# Side-chain replacements in a nanobody directed at a bacterial glycosyltransferase

Target glycosyltransferase: KYIGILSRFQKRPFLKVFDYMVLLSGPEPQRSLLEDILLKSFRNTTQKVLFVRGIFSEEELENNNPNISIKNLLLGADLEEALNSSEVIISRPGYTTLMDLAKLQKKAFFIPTPGQPEQKYLAKRLQKQEMAPFCQQEEFAIQKLEKLKEYPALQDTGFGFDRSSLFGLFEGK

Starting nanobody: QVQLVESGGALVQPGGSLRLSCAASGFAVSDYSSRWYRQAPGKEREWVAGMLKITGDTSYEDSVKGRFTISRDDARNTVYLQMNSLKPEDTAVYYCNVKGDDEYWGQGTQVTVSS

Computed backbone of the complex, before any changes:
């Protein structure tokens, strides 16, 4: 017996550790292509970055920047804690991800998957409603993150798009 | 049997130092994020310091930053809180907490900072 939409995560009081968390997901080749773009863009960062690759692997990817921590995969409590410890989440704009980030009241920067019009549509709506910025994958540069100054953290009740349409998709109607 | 036991709480003068210990049994502390909380009389329990499991990075509540240090000794399966430059405002019961898929709390240890 379930009523309403539930996120798998809870907001918890915890001080910020990371300025950015990159949370990659989705199938190849686009996951790897975005990974390469973002790692190159953050190569010389002086800000704290947690980079979650979204892959199953026992082999750790090494990097030379001590400000960047790289993890292959975070799930469950580890993912919840990472999200709660990060100021800004950089990710694909999926519906599940959006709900999780809104429940956790995170600032987000979205990068839609090329060739997935539902992600692009959602990202455009969020930007028009001043909820979160986005850019196309091929256009990403660190300077794009400055747009975040114009946007608040996501809120559960702060969505300004058709809730009936969104809830219909979750109910399978 | 899973257990967290704090020790090291004491009465200390302002400006003094204490090291709290949190010994774990029944699990490895390195499998969890470690945290210290405190609760002063008549106040809600508040987070003080933490160490993330996933990266080992530490973070601190603003009023203790620069004075307190969380650390971990995996060989002794123990989490520490080194408290320097203690102030009367630091008087509280200090609780050790670990969080992963499960969450465990210690019983608390009393720290009193008084002339």
């Amino acid at each position: 017996k379930y009523i309403g939409i539930l996120s798998r995560f809870q907001k918890r009081p915890f001080l910020k550790v990371f300025d950015y968390m990159v949370l990659l997901s989705g199938p190849e080749p686009q996951r790897s292509l975005l990974e390469d773009i973002l790692l190159k863009s953050f190569r010389n960062t002086t800000q704290k970055v947690l980079f979650v690759r979204g892959i199953f692997s026992e082999e750790e990817l090494e990097n030379n920047n001590p400000n960047i921590s790289i993890k292959n995969l975070l799930l469950g409590a580890d993912l919840e804690e990472a999200l709660n410890s990060s100021e800004v989440i950089i990710s694909r704009p999926g519906y599940t991800t959006l709900m999780d980030l809104a429940k956790l009241q995170k600032k987000a920067f979205f990068i839609p998957t090329p060739g997935q019009p539902e992600q692009k549509y959602l990202a455009k709506r969020l930007q028009k409603q001043e909820m979160a910025p986005f850019c196309q994958q091929e256009e990403f540069a660190i300077q794009k993150l400055e747009k975040l100054k114009e946007y608040p953290a996501l809120q559960d009740t702060g969505f300004g798009f058709d809730r009936s349409s969104l809830f219909g998709l979750f109910e399978g109607k | 049997q899973v257990q967290l036991v704090e020790s090291g709480g004491a009465l200390v003068q302002p400006g003094g130092s204490l090291r709290l210990s949190c010994a774990a049994s029944g699990f490895a502390v390195s499998d969890y994020s470690s945290r210290w909380y405190r609760q002063a009389p008549g106040k809600e329990r508040e987070w003080v310091a933490g160490m993330l499991k996933i990266t080992g990075d530490t973070s601190y509540e603003d009023s203790v930053k620069g004075r307190f240090t969380i650390s971990r000794d995996d060989a002794r399966n123990t989490v520490y809180l080194q408290m320097n430059s203690l102030k009367p405002e630091d008087t509280a019961v200090y609780y050790c907490n670990v969080k992963g898929d499960d969450e465990y709390w210690g019983q608390g240890t009393q720290v009193t900072v008084s002339s």

The site combines a loop region of the target (Arg12, Phe14, Leu15, Val17, Phe18) with an acidic helical stretch (Ala77, Asp78, Glu80, Glu81, Ala82, Ser85), bordered by Lys48, Leu50, Lys71 and Leu74. Both chains are numbered sequentially, without an antibody numbering scheme.

All structures and effects on binding come from computational prediction, and none is measured. Each mutant is compared with the parent sequence, the best design up to that point.

## Ser33Ala, Lys99Arg and Gly100His

Combining Ser33Ala in CDR1 with Lys99Arg and Gly100His in CDR3 is predicted to be advantageous. Where glycine barely reached target Ala77, His100 packs against it and hydrogen-bonds to Asp78. Arg99 adds packing against target Arg12, although the like charges remain close. Ala33 gives up a hydrogen bond to target Glu81, which gains bonds to the backbone of binder Lys53 and Ile54. The individual contributions cannot be separated, and all three replacements enter the parent sequence.

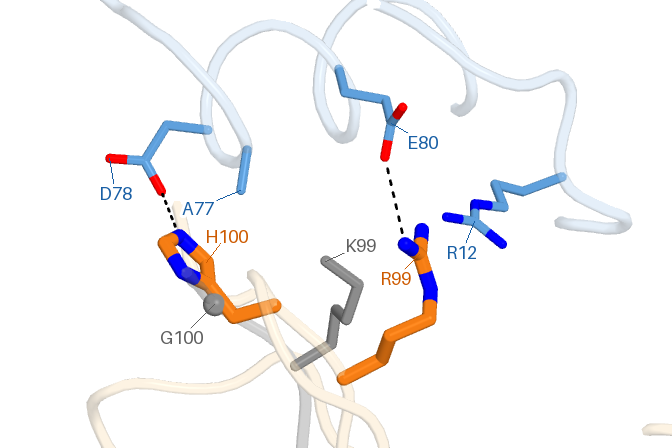
Lys99Arg and Gly100His near target Arg12, Ala77, Asp78 and Glu80, with old side chains gray, new ones orange and target residues blue. In every panel, a dashed line is a polar contact in that particular model; a bond that most other predictions lack is treated as absent in the text.

## Arg35Ala

The CDR1 replacement Arg35Ala is predicted to be advantageous. Arg35 forms a salt bridge with target Glu81 in the starting design, but has no stable contact in the parent sequence. Alanine has none either, so the contacts do not explain the gain. Ala35 is carried forward.

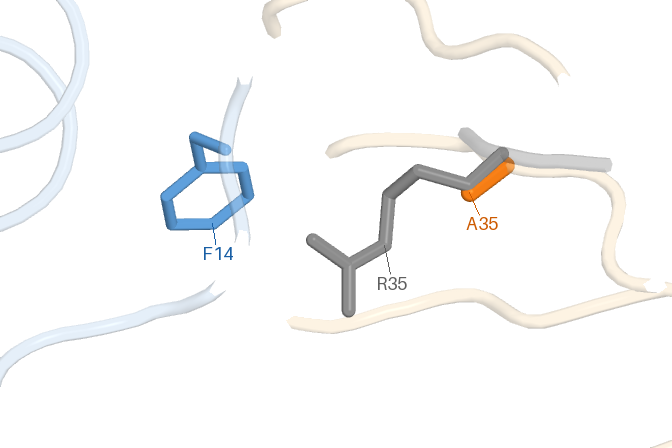
Arg35Ala with target Phe14.

## Leu52Ser

In CDR2, Leu52Ser is predicted to be tolerated. Leucine packs against target Val17, Phe18, Glu81 and Ser85, whereas serine reaches only Val17 and Phe18. Binder Lys53 and Ile54 also lose their backbone bonds to Glu81. New contacts may compensate, since binder Ala33 packs on Glu81 and Tyr37 engages target Pro13 and the Phe14 backbone. The parent sequence keeps leucine.

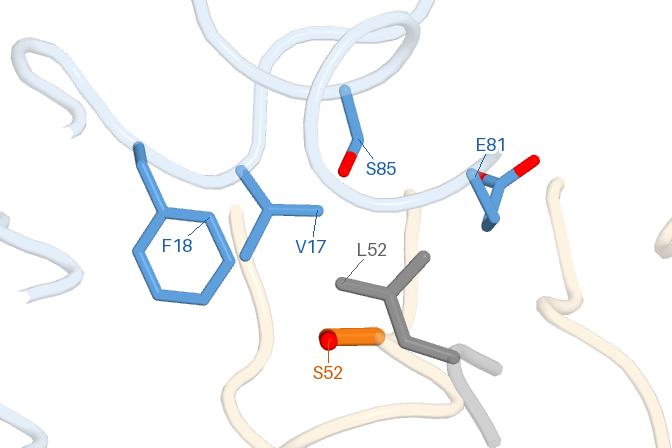
Leu52Ser with target Val17, Phe18, Glu81 and Ser85.

## Leu52Thr, Ile54Leu and Ser59Arg

Together, the CDR2 replacements Leu52Thr, Ile54Leu and Ser59Arg are predicted to be severely damaging. Thr52 packs on target Leu15 and Val17 but abandons Phe18, Glu81 and Ser85. Leu54 keeps the packing partners of isoleucine while losing the backbone bond to Glu81. Arg59 gains packing on Leu15 and Val17 and a hydrogen bond to the Val17 backbone. A weaker hold on the helix may outweigh these gains, and the mutant is discarded.

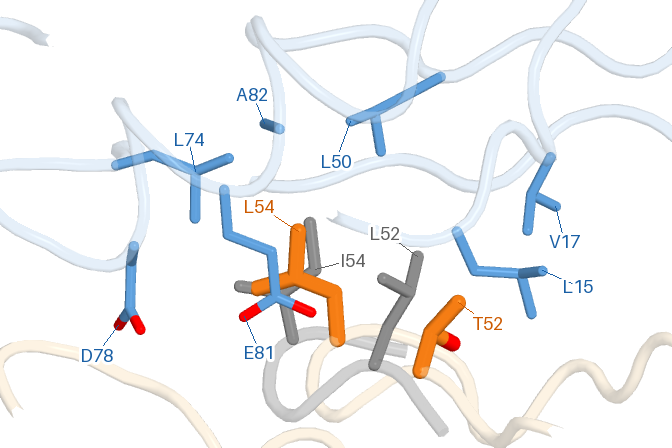
Ile54Leu and Leu52Thr with target Leu15, Val17, Leu50, Leu74, Asp78, Glu81 and Ala82.

## Thr55Trp

For Thr55Trp in CDR2, the predicted effect is severely damaging. Threonine packs against target Phe18, while the mutant yields no reliable binding arrangement. The large indole ring may not fit beside Phe18. Thr55 stays.

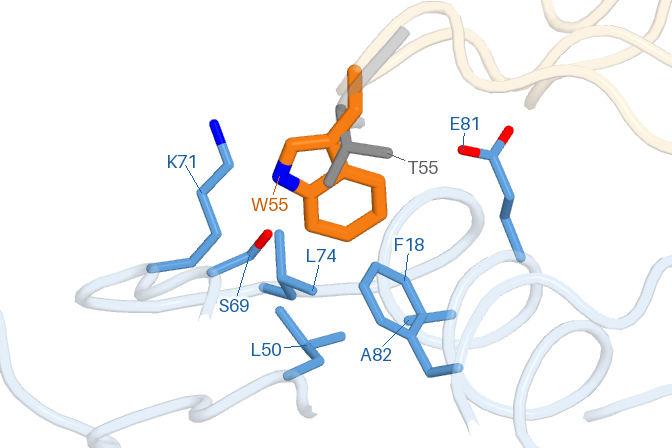
Thr55Trp with target Phe18, Leu50, Ser69, Lys71, Leu74, Glu81 and Ala82.

## Leu52Trp

Leu52Trp is predicted to be severely damaging. The model cannot place this mutant on the target with confidence. Leucine sits between the target loop (Val17, Phe18) and helix (Glu81, Ser85), where there is probably too little room for tryptophan. The replacement is dropped.

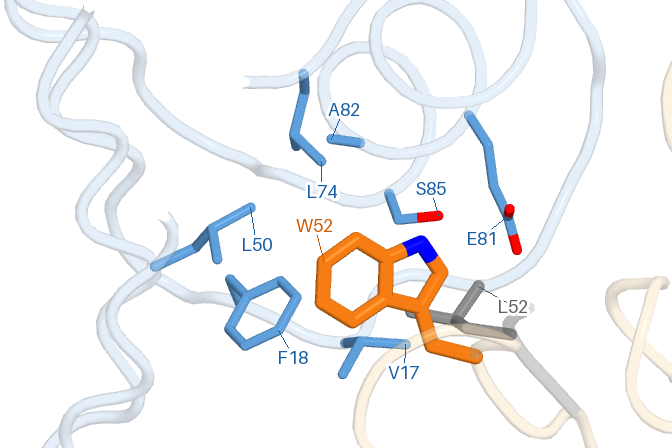
Leu52Trp with target Val17, Phe18, Leu50, Leu74, Glu81, Ala82 and Ser85.

## Lys53Arg, Arg99Tyr and Glu103Asp

A mutant carrying Lys53Arg in CDR2 and Arg99Tyr and Glu103Asp in CDR3 is predicted to be damaging. Arg53 preserves the salt bridge with target Asp78 but no longer packs against it. Tyr99 removes the like-charge pairing with target Arg12, keeps the packing there and hydrogen-bonds to Glu80. Neither residue at position 103 makes a lasting contact. These changes point to no clear cause, and the parent sequence is retained.

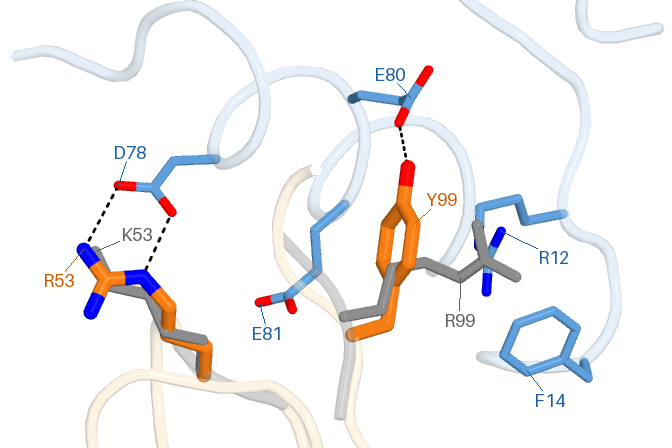
Arg99Tyr and Lys53Arg with target Arg12, Phe14, Asp78, Glu80 and Glu81.

## Ala33Tyr, Ser59Val and Arg99Leu

The combination of Ala33Tyr, Ser59Val and Arg99Leu is predicted to be tolerated. Tyr33 packs on target Leu15, whereas alanine only grazed Glu81. Val59 rests against Leu15 and Val17, which serine scarcely reached, and Leu99 packs on Arg12 without a repelling charge. The added nonpolar contact brings no net predicted benefit, so none of these replacements is adopted.

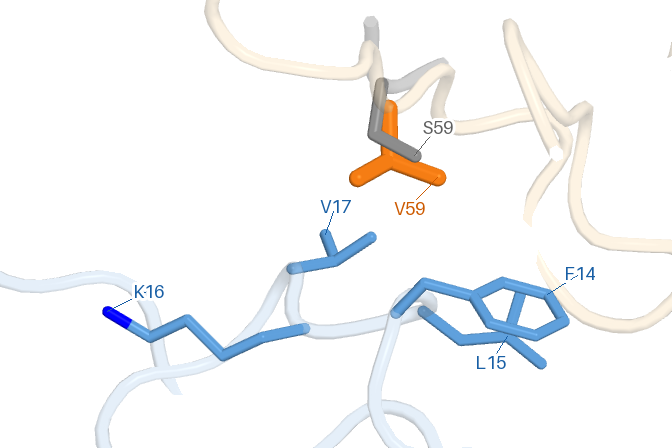
Ser59Val with target Phe14, Leu15, Lys16 and Val17.

## Ile54Met

Ile54Met is predicted to be severely damaging. Isoleucine packs against target Leu74, Asp78, Glu81 and Ala82, and its backbone bonds to Lys71 and Glu81. Methionine retains those bonds but trades Asp78 for Leu50. Binder Lys53 also loses its packing on Asp78, and Thr55 its packing on Phe18. The longer, unbranched side chain may unsettle its CDR2 neighbors, and Ile54 is kept.

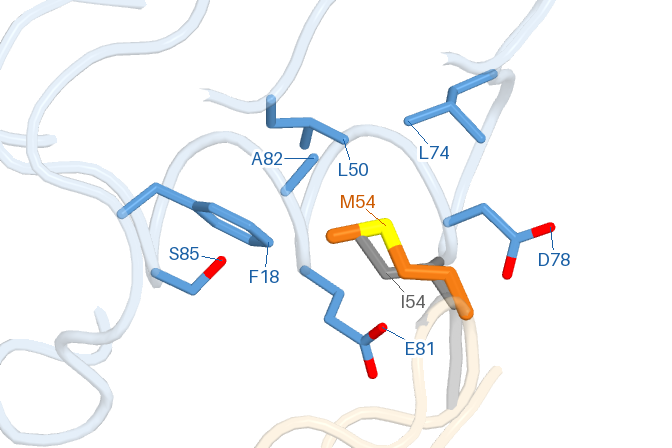
Ile54Met with target Phe18, Leu50, Leu74, Asp78, Glu81, Ala82 and Ser85.

## Ala33Gln, Leu52Asn and Thr55Trp

Introducing Ala33Gln, Leu52Asn and Thr55Trp together is predicted to be severely damaging. No dependable model of the complex emerges, so the new contacts are unknown. Thr55Trp has this effect alone and could account for the result, leaving the effects of Gln33 and Asn52 unresolved. The mutant is set aside.

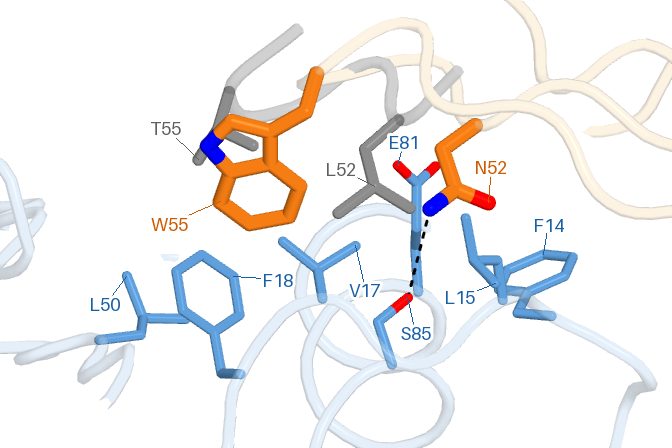
Leu52Asn and Thr55Trp with target Phe14, Leu15, Val17, Phe18, Leu50, Glu81 and Ser85.

## Ala33Pro, Thr55Ile and Ser59Thr

With Ala33Pro, Thr55Ile and Ser59Thr combined, the predicted effect is severely damaging. The placement of the nanobody is too uncertain to assign contacts. Proline could distort the CDR1 backbone, or isoleucine could crowd target Phe18, but this mutant isolates no cause. The parent sequence stands.

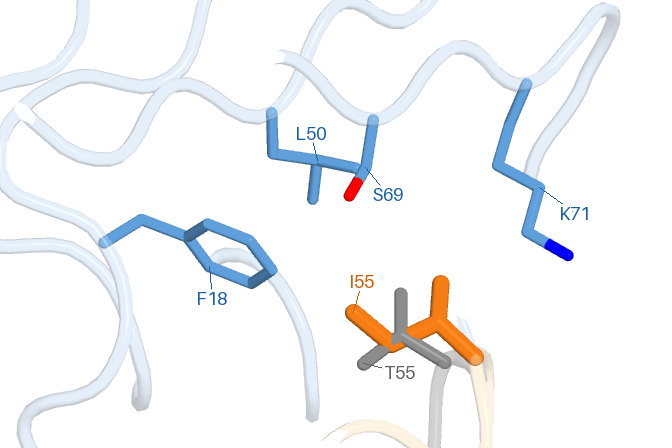
Thr55Ile with target Phe18, Leu50, Ser69 and Lys71.

## Ser59Thr

On its own, Ser59Thr is predicted to be advantageous. Serine only brushes the target loop, whereas threonine packs on Leu15 and Val17 and hydrogen-bonds to the Lys16 backbone. Its methyl and hydroxyl groups plausibly suit a surface that offers both nonpolar side chains and exposed backbone. The result also implicates Pro33, Ile55 or both in the preceding loss. Thr59 joins the parent sequence.

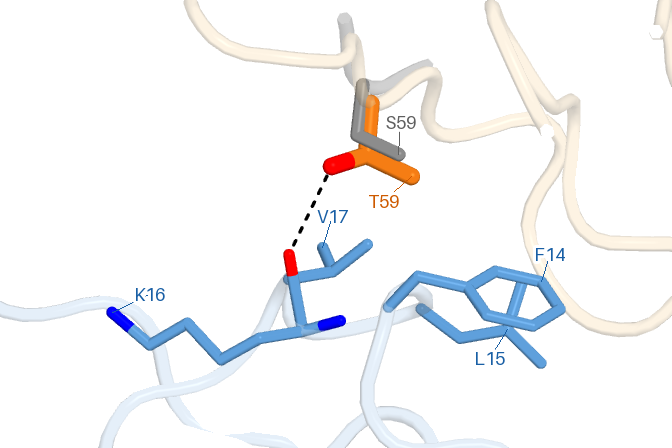
Ser59Thr with target Phe14, Leu15, Lys16 and Val17.

## Ile54Tyr

Ile54Tyr is predicted to be severely damaging. Tyrosine packs on target Lys71, Leu74 and Asp78, but loses the packing on Glu81 and Ala82 and the backbone bond to Lys71. Together with the methionine result, this suggests that the site depends on the compact, branched shape of isoleucine, which is retained.

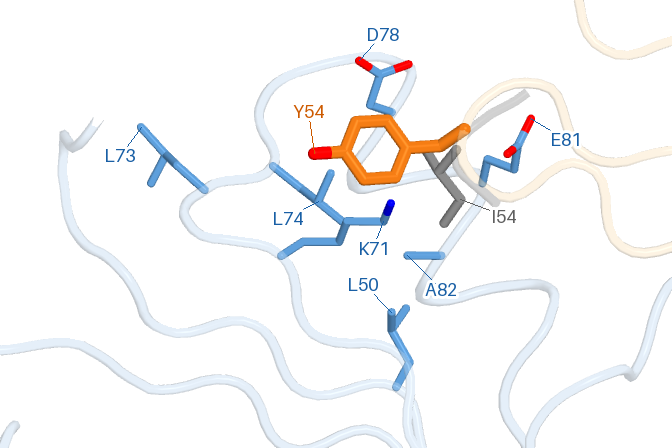
Ile54Tyr with target Leu50, Lys71, Leu73, Leu74, Asp78, Glu81 and Ala82.

## Leu52Thr

As a single replacement, Leu52Thr is predicted to be severely damaging. Threonine packs only on target Glu81, giving up Val17, Phe18 and Ser85, and binder Thr59 loses its bond to the Lys16 backbone. Smaller size or polarity alone cannot be the reason, because serine was tolerated in an earlier parent sequence. Contact with Phe18, which serine keeps and both threonine mutants lose, may be what matters. Leu52 remains.

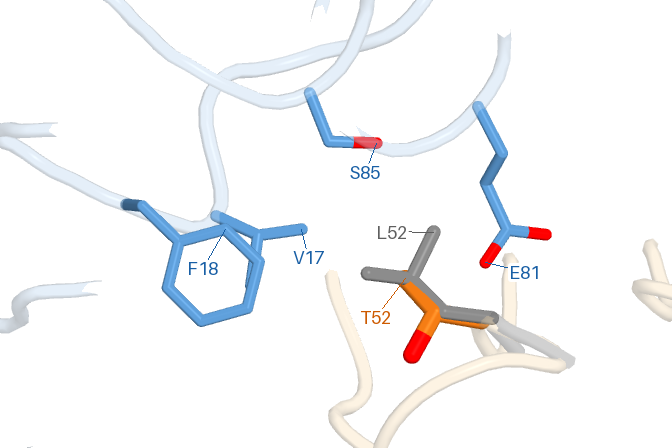
Leu52Thr with target Val17, Phe18, Glu81 and Ser85.

## Lys53Arg

By itself, Lys53Arg is predicted to be tolerated. Like lysine, arginine packs against target Asp78, forms a salt bridge with it and bonds to Glu81 through its backbone. Either long, positive side chain appears suitable, which makes this replacement an unlikely sole cause of the loss seen with Arg99Tyr and Glu103Asp. Lysine is kept.

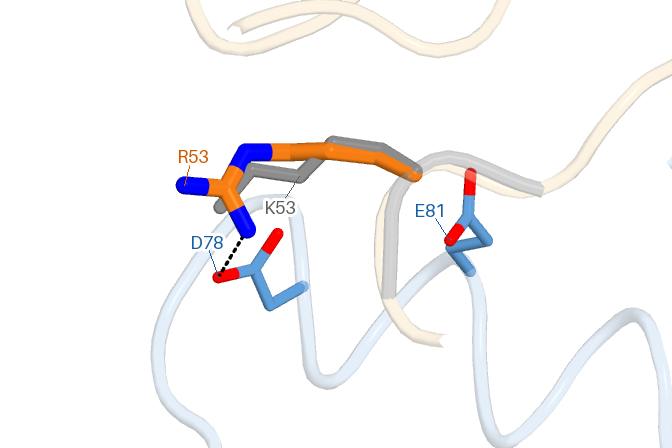
Lys53Arg with target Asp78 and Glu81.

## Final design and requirements of the site

The best design carries Ser33Ala, Arg35Ala, Ser59Thr, Lys99Arg and Gly100His. It is predicted to bind far better than the starting nanobody, with a confidently modelled interface.

Final nanobody: QVQLVESGGALVQPGGSLRLSCAASGFAVSDYASAWYRQAPGKEREWVAGMLKITGDTTYEDSVKGRFTISRDDARNTVYLQMNSLKPEDTAVYYCNVRHDDEYWGQGTQVTVSS

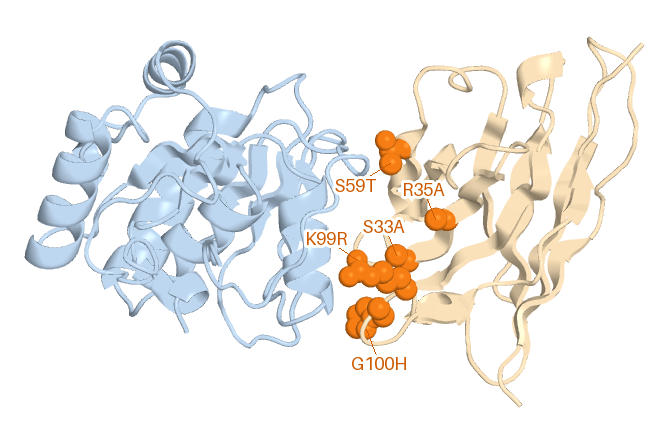
The final complex, with the target pale blue, the binder pale orange and the side chains that differ from the start as orange spheres.

The predictions favor an interface centered on CDR2. Binder Leu52 spans the target loop and helix, Ile54 fits against Leu74 and the helix, and the small Thr55 rests on Phe18. Lysine or arginine at position 53 complements target Asp78, while binder Asp57 pairs with Lys48. At position 59, threonine supplies both packing and a hydrogen bond to the target loop, where framework Trp47 also contacts Phe14.

Outside CDR2, alanine is favored over arginine at position 35. Ala33, Arg99 and His100 are supported as a group, with Arg99 forming a salt bridge to target Glu80 in the final model and His100 bonding to Asp78.

The predictions disfavor tryptophan at positions 52 and 55, threonine at 52, and methionine or tyrosine at 54. Added bulk at these closely fitted positions is best avoided, even where the target surface is nonpolar.